A binder for this site has to cover an uneven mix of chemistry. Loops present histidines and charged side chains alongside small hydrophobic patches and backbone amides, and any polar group that the binder buries needs a partner to replace the water it loses. The target is a cupin domain-containing protein from Bacteroides fragilis.

Target sequence: MHNIIRELSEITAMPTVHGIGLKRVLLYSNETVSAITQIAVTQLRSGESVEMHIHKTMDEHYIFLEGEAIMFLNDEKHICKNGTYILVCSGTEHSLEALTDIKFITIGVAY

The starting design is a helical minibinder of 78 residues: GIEEEFERILEELKQMDDEELMKWWEKEGKEFILRLFRELKNSAKRYELVDQLIDVFKERASEENYQRFVIEVYGLTQ

Backbone model:
Amino acid sequence: MHNIIRELSEITAMPTVHGIGLKRVLLYSNETVSAITQIAVTQLRSGESVEMHIHKTMDEHYIFLEGEAIMFLNDEKHICKNGTYILVCSGTEHSLEALTDIKFITIGVAY
Amino acid sequence: GIEEEFERILEELKQMDDEELMKWWEKEGKEFILRLFRELKNSAKRYELVDQLIDVFKERASEENYQRFVIEVYGLTQ
Repeated sequence: MHNIIRELSEITAMPTVHGIGLKRVLLYSNETVSAITQIAVTQLRSGESVEMHIHKTMDEHYIFLEGEAIMFLNDEKHICKNGTYILVCSGTEHSLEALTDIKFITIGVAY
Repeated sequence: GIEEEFERILEELKQMDDEELMKWWEKEGKEFILRLFRELKNSAKRYELVDQLIDVFKERASEENYQRFVIEVYGLTQ
């Protein structure tokens, strides 16, 4: 068991596995004994989007820090802005469209 | 293509026990998933295939190893 202290500014932004956006990973799944899959800060440029998809056994927490976006949860449209928190429950189809440049935290929790 | 390869692998995994599944995951599976995501661009299809792997591990792995697999596969694909 190890305490972890990291500065976001010291983490190199890397392309996401989806081919859009840049991600700074704060915590990887193998660095904790909890069911956290990842904690990361993601940036998308205006006009970029994450296509509709679904996770069967993971909840995702989104915390929006900068900019404006639209998140679709199933057929419901939600505006995301600084301070918006969204829990995407497992089994919910979701997509994200950046209206401006955006920055947000994601936390994945498997079950 | 990659989808046909996935189908062949999935059928092989359905015949493995807990220890064999975890060895495959460590030695081959993680790299295969990353390649799958690079080659198959459709997000819904990618996660449909991930879900099929999760189902195999749920059925055939120990509870502990199934949970580890789910955490790790979502960590790789998030």

Every structure here is computed, and every statement about binding comes from a prediction, not a measurement.

At the start, the binder's helix 3 places Y47 against target H18, H53 and H55, and D55 in a salt bridge with target K56. On helix 4, I71 meets target A35 and T37, while Y74 lies against T37, H55, T57 and M58. This design is the current lead as we begin.

## Trial 1: E72A/L76A

My read on E72A/L76A is probably no real difference in predicted affinity. These helix 4 positions only graze target S29 and V17, respectively, before and after, so trimming them likely removes little. The current lead stays.

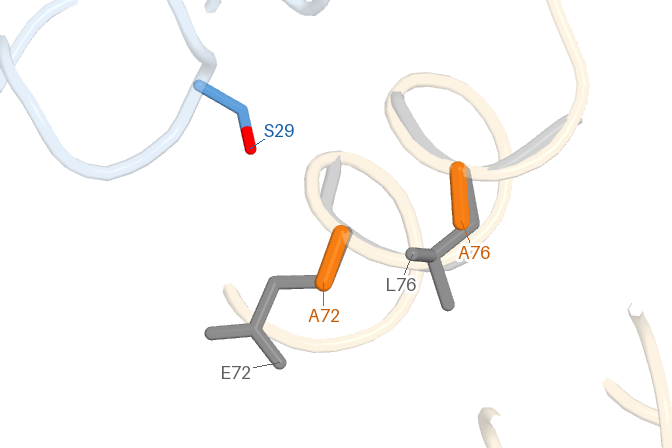
E72A/L76A near target S29, with old side chains gray, new ones orange and target residues blue. Throughout, dashed lines are the polar contacts of just the one model drawn; some don't hold up in repeat predictions, and the text doesn't count them.

## Trial 2: D51W/T77F/Q78T

The D51W/T77F/Q78T variant shows far poorer predicted binding and is dropped. Previously, binder D51 lay against target K56, the T77 backbone hydrogen-bonded to H18, and the terminal Q78 engaged K23, T37, Q38 and M58. The variant has no reliable modelled pose, so blame cannot be assigned.

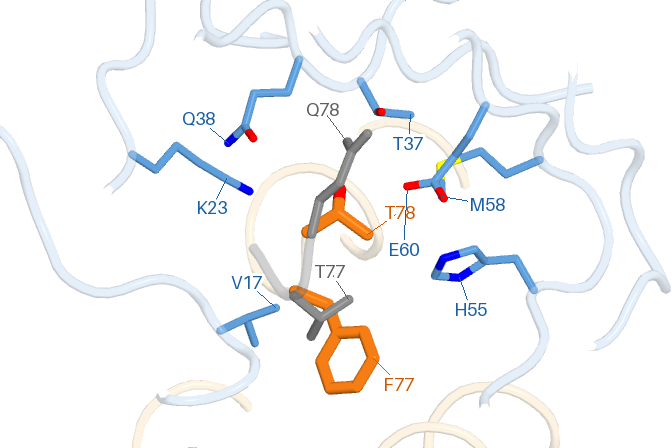
Q78T and T77F with target V17, K23, T37, Q38 and M58.

## Trial 3: D55E/I71V

Introduce D55E/I71V and you get no real shift in predicted binding. E55 loses the salt bridge to target K56, while V71 keeps A35 and T37 and adds S29. Either the changes offset each other or neither matters much. Neither is kept.

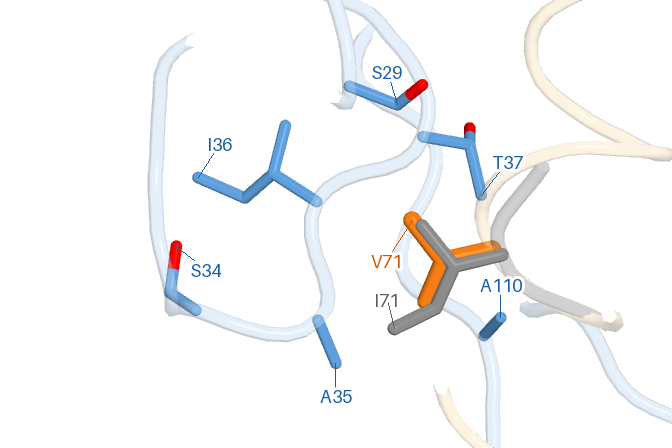
I71V with target S29, A35 and T37.

## Trial 4: S43V/Y66R/T77F

For S43V/Y66R/T77F, the computed call is essentially unchanged binding. On helix 3, V43 settles against target H18, E51 and H53, which serine hardly reached. R66 hydrogen-bonds to the target's Y111 backbone, but F77 loses the bond to H18. The current lead stays, and T77F alone now seems an unlikely explanation for trial 2.

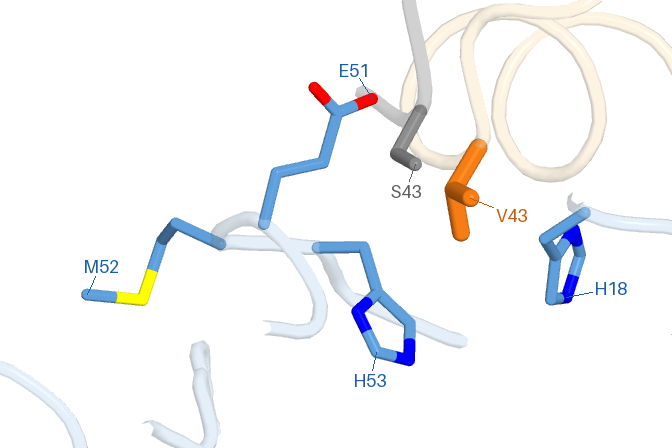
S43V with target H18, E51, M52 and H53.

## Trial 5: Y47R/T77Q

I read Y47R/T77Q as a probable large loss in predicted affinity, so it is discarded. No dependable pose emerges. Replacing a ring that rests among target histidines with a flexible cation is a plausible cause, though T77Q may contribute.

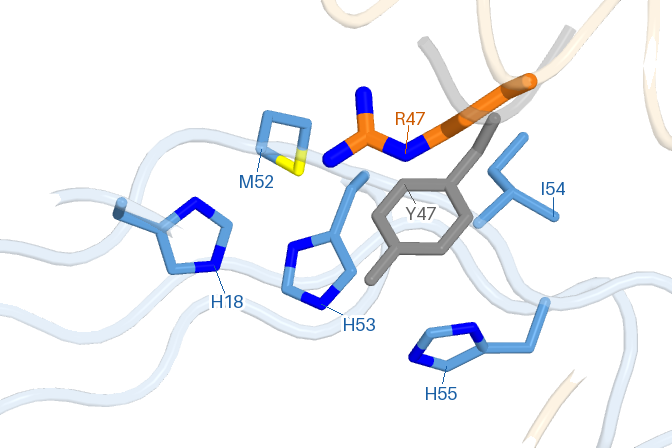
Y47R with target H18, H53 and H55.

## Trial 6: S43D/I71K

The S43D/I71K variant shows better predicted binding and becomes the current lead. D43 hydrogen-bonds to target H18 and contacts E51 and H53, although it brings its negative charge close to that of E51. K71 hydrogen-bonds to the target backbone at S29, T32 and S34, which isoleucine's side chain cannot do. Lysine suits such a spot, offering a hydrocarbon stem for A35 and an amine for carbonyls, but the two edits share the credit.

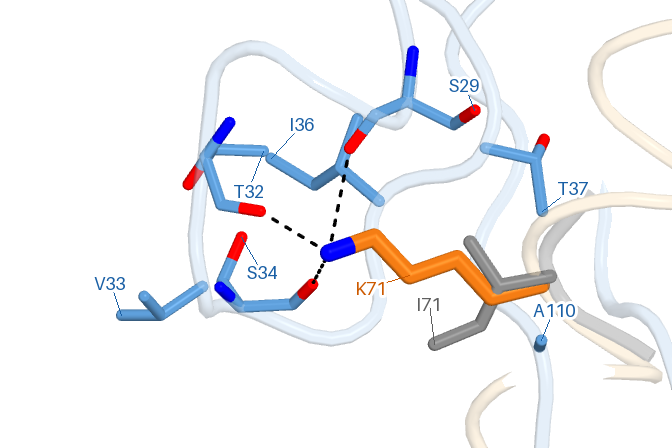
I71K with target S29, T32, S34 and I36.

## Trial 7: Y47W/K71I

Introduce Y47W/K71I and predicted binding declines. W47 adds contact with target H18 and a hydrogen bond to E51, but binder D43 loses its hold on H18 and H53, and I71 gives up lysine's backbone bonds. The larger ring apparently does not repay these losses. The current lead stays.

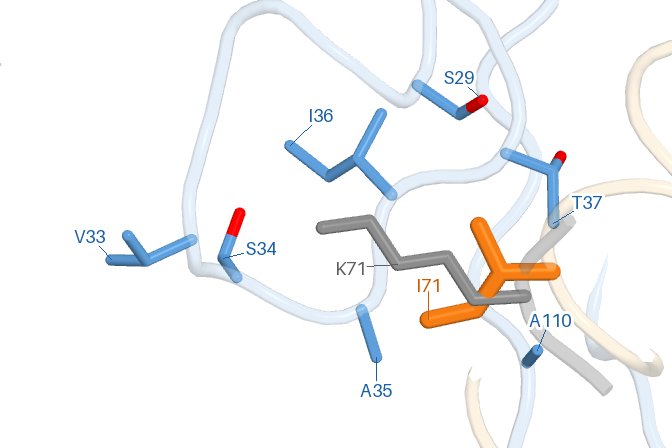
K71I with target S29, S34, A35 and T37.

## Trial 8: D43S/R46K/G75A

The computed call on D43S/R46K/G75A is weakened binding, and the edits are dropped. K46 trades a bond to the target's V17 backbone for a salt bridge with E51, and A75 meets T37. S43, however, lets go of H18 and H53, which may outweigh those additions.

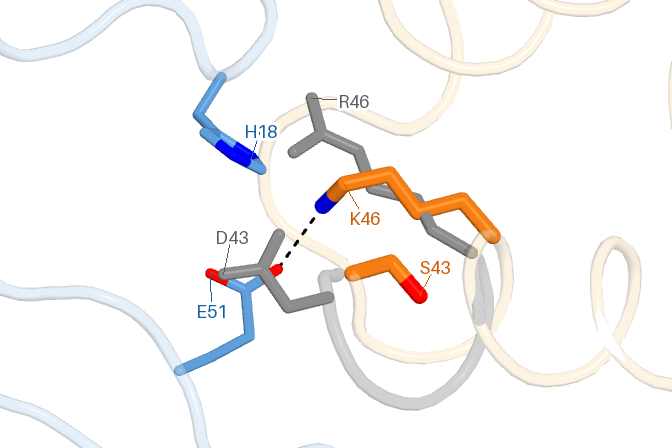
D43S and R46K with target H18 and E51, the old binder laid onto the new pose.

## Trial 9: D43G/G75S

My read on D43G/G75S is a probable loss in predicted affinity. S75 gains a hydrogen bond to the target's T37 backbone, but G43 retains only a backbone bond to E51. Again, shrinking position 43 accompanies a decline, though position 75 also changes both times. Neither edit is kept.

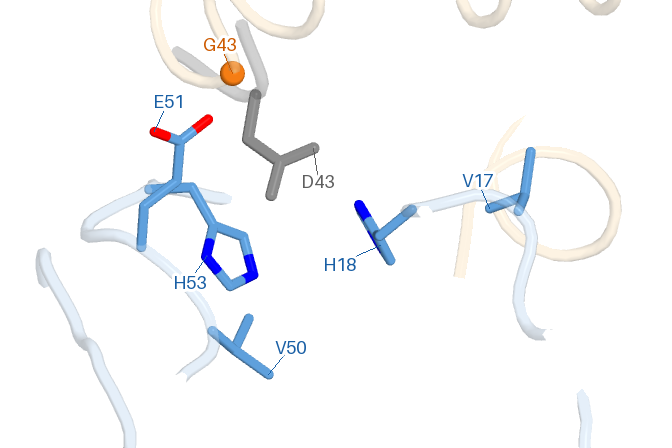
D43G with target H18, E51 and H53.

## Trial 10: D55E/K71H

The D55E/K71H variant shows poorer predicted binding and is set aside. E55 again loses target K56. H71 bonds to the target backbone at S34 and I36, but no longer at S29 or T32. Since D55E was tolerated in trial 3, suspicion leans toward the shorter, stiffer histidine.

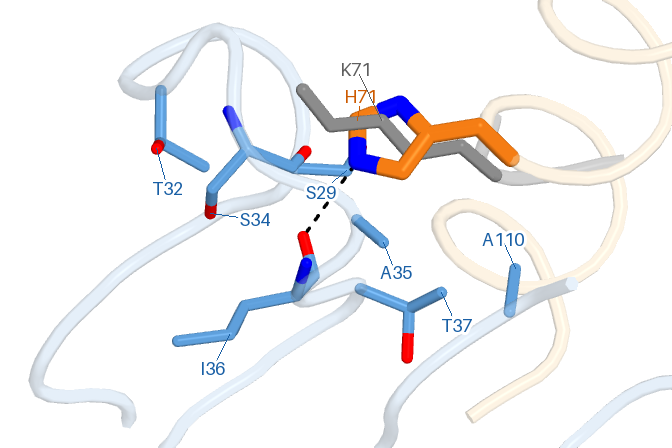
K71H with target S29, T32, S34 and I36.

## Trial 11: K41N/K71Q

Introduce K41N/K71Q and predicted binding hardly shifts. Binder loop position 41 only brushes target E51 either way. Q71 hydrogen-bonds to the target backbone at S29, S34 and I36, suggesting that a flexible neutral donor can stand in for a charged one. The current lead keeps both lysines.

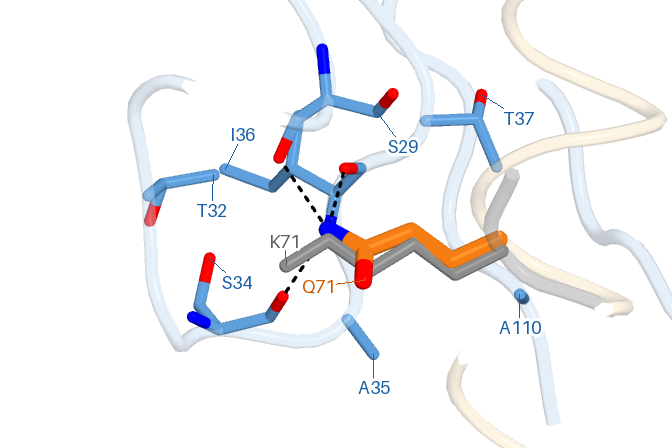
K71Q with target S29, S34 and I36.

## Trial 12: D43G/K71D/Y74I

For D43G/K71D/Y74I, the computed call is greatly weakened binding, with no trustworthy pose. Glycine removes the side chain beside target H18, aspartate cannot donate to backbone carbonyls, and isoleucine lacks tyrosine's ring and hydroxyl. Any of these could contribute, and none is carried forward.

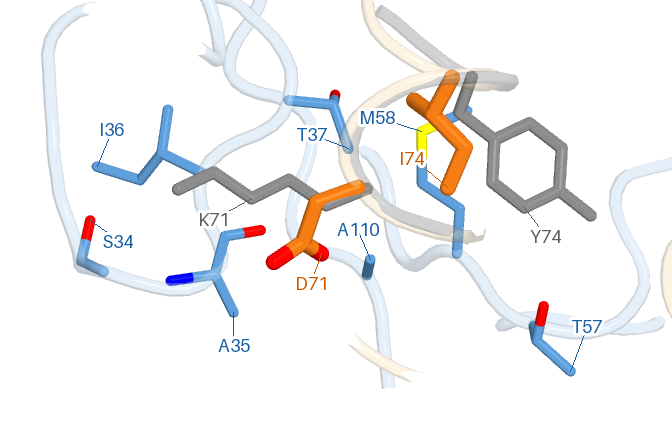
K71D and Y74I with target S34, T37, T57 and M58, the variant laid onto the earlier design's pose.

## Trial 13: K71R/Y74F/Q78E

I read K71R/Y74F/Q78E as probably lowering predicted affinity. R71 touches only target A35, so positive charge alone does not reproduce lysine's bonds. F74 keeps the ring contacts but loses the hydrogen bonds to the target backbone at K56 and T57. E78 swaps a hydrogen bond to target E60 for likely repulsion. Each is a plausible cost, and the current lead stays.

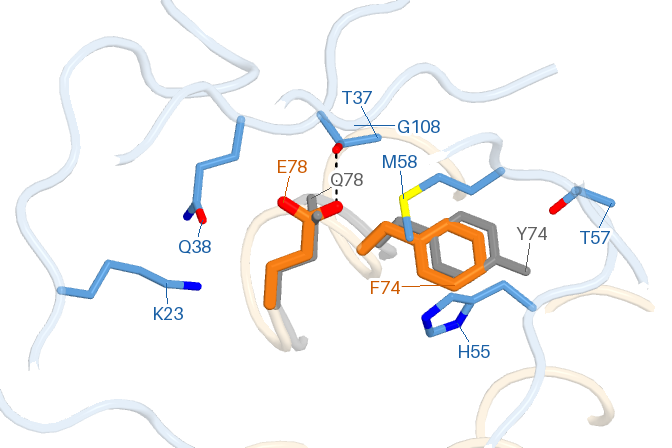
Q78E and Y74F with target K23, T37, Q38, T57 and M58.

## Trial 14: A44L/Y47L

The A44L/Y47L variant shows poorer predicted binding and is dropped. L47 still meets target H53 and H55, L44 remains peripheral, and binder D43 loses H53. These contacts explain little, though a flat ring may fit histidines better than leucine does.

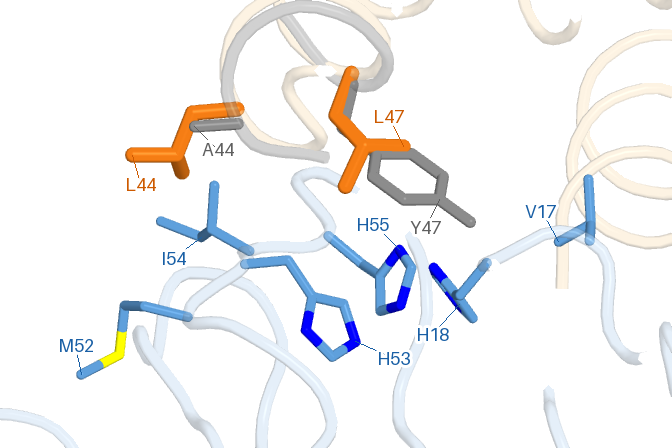
Y47L and A44L with target M52, H53 and H55.

## Trial 15: D43I/R46V

Introduce D43I/R46V and predicted binding improves, making this the current lead. I43 loses the hydrogen bond to target H18 but still covers H18, E51 and H53, now without a clash of charges. V46 makes no lasting contact, while binder F37 comes to rest on target V17 and H18. Relieved repulsion is a reasonable inference, though R46V may also help.

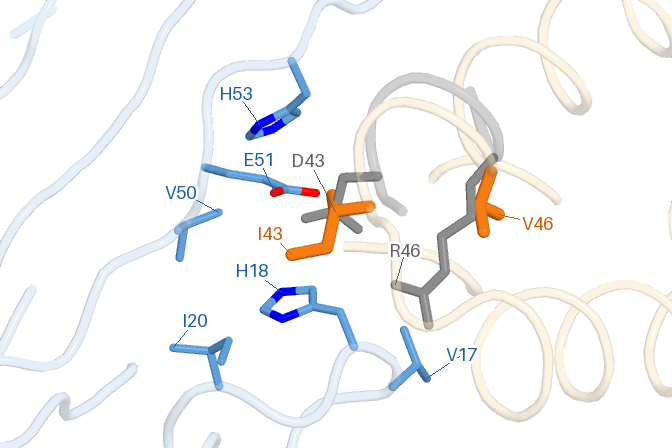
D43I and R46V with target V17, H18, E51 and H53.

## Trial 16: D55Q/Q67M/E72H

The computed call on D55Q/Q67M/E72H is improved binding, and all are kept. Q55 gives up the salt bridge to target K56, and H72 stays marginal. On helix 4, M67 lies against target A110 and Y111, where glutamine only skimmed Y111, and binder Y66 now contacts Y111 and bonds to its backbone. This added packing is the likeliest source of the gain, although no variant isolates it.

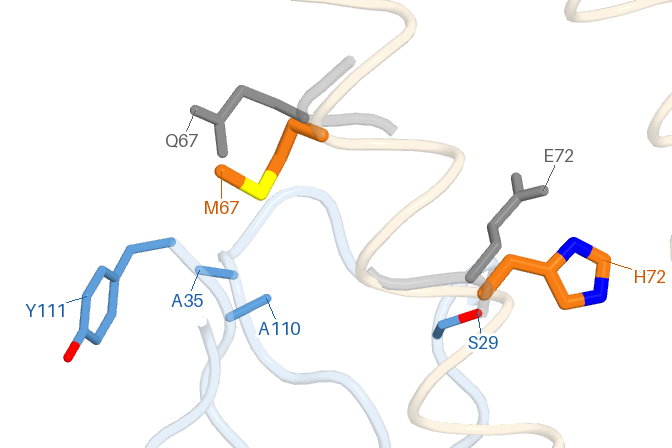
Q67M and E72H with target S29, A110 and Y111.

## What the target asks of a binder

The best design overall carries S43I/R46V/D55Q/Q67M/I71K/E72H. It has a confidently modelled interface and is predicted to bind far better than the start.

Final sequence: GIEEEFERILEELKQMDDEELMKWWEKEGKEFILRLFRELKNIAKVYELVDQLIQVFKERASEENYMRFVKHVYGLTQ

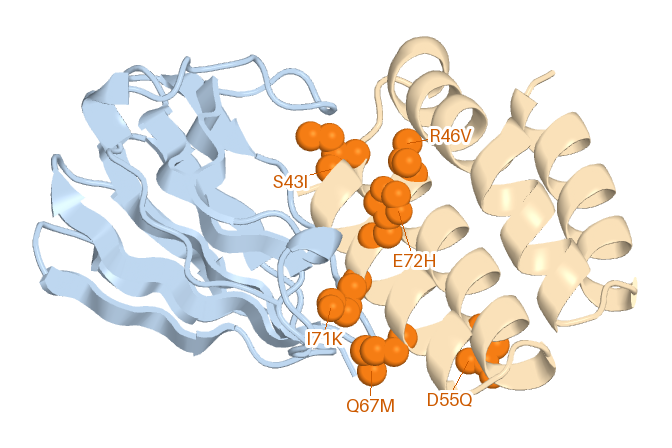
The final complex, with the target pale blue, the binder pale orange and side chains that differ from the start as orange spheres.

On helix 3, the predictions favor a side chain at 43 large enough to cover target H18, E51 and H53, with uncharged isoleucine in the best design, and tyrosine at 47 against H53 and H55. On helix 4, they favor methionine at 67 beside A110 and Y111, a flexible donor such as lysine or glutamine at 71 for the backbone around S29 to S34, and tyrosine at 74 for both packing and hydrogen bonding. The terminal Q78 bonds to target K23, T37 and E60. The salt bridge from binder position 55 appears dispensable.

The predictions lean against serine or glycine at 43, replacing either Y47 or Y74, and aspartate, arginine or histidine at 71. Acidic side chains beside target E51 or E60 also look less favorable than neutral ones. Because every trial combines edits, each single-position preference remains an inference.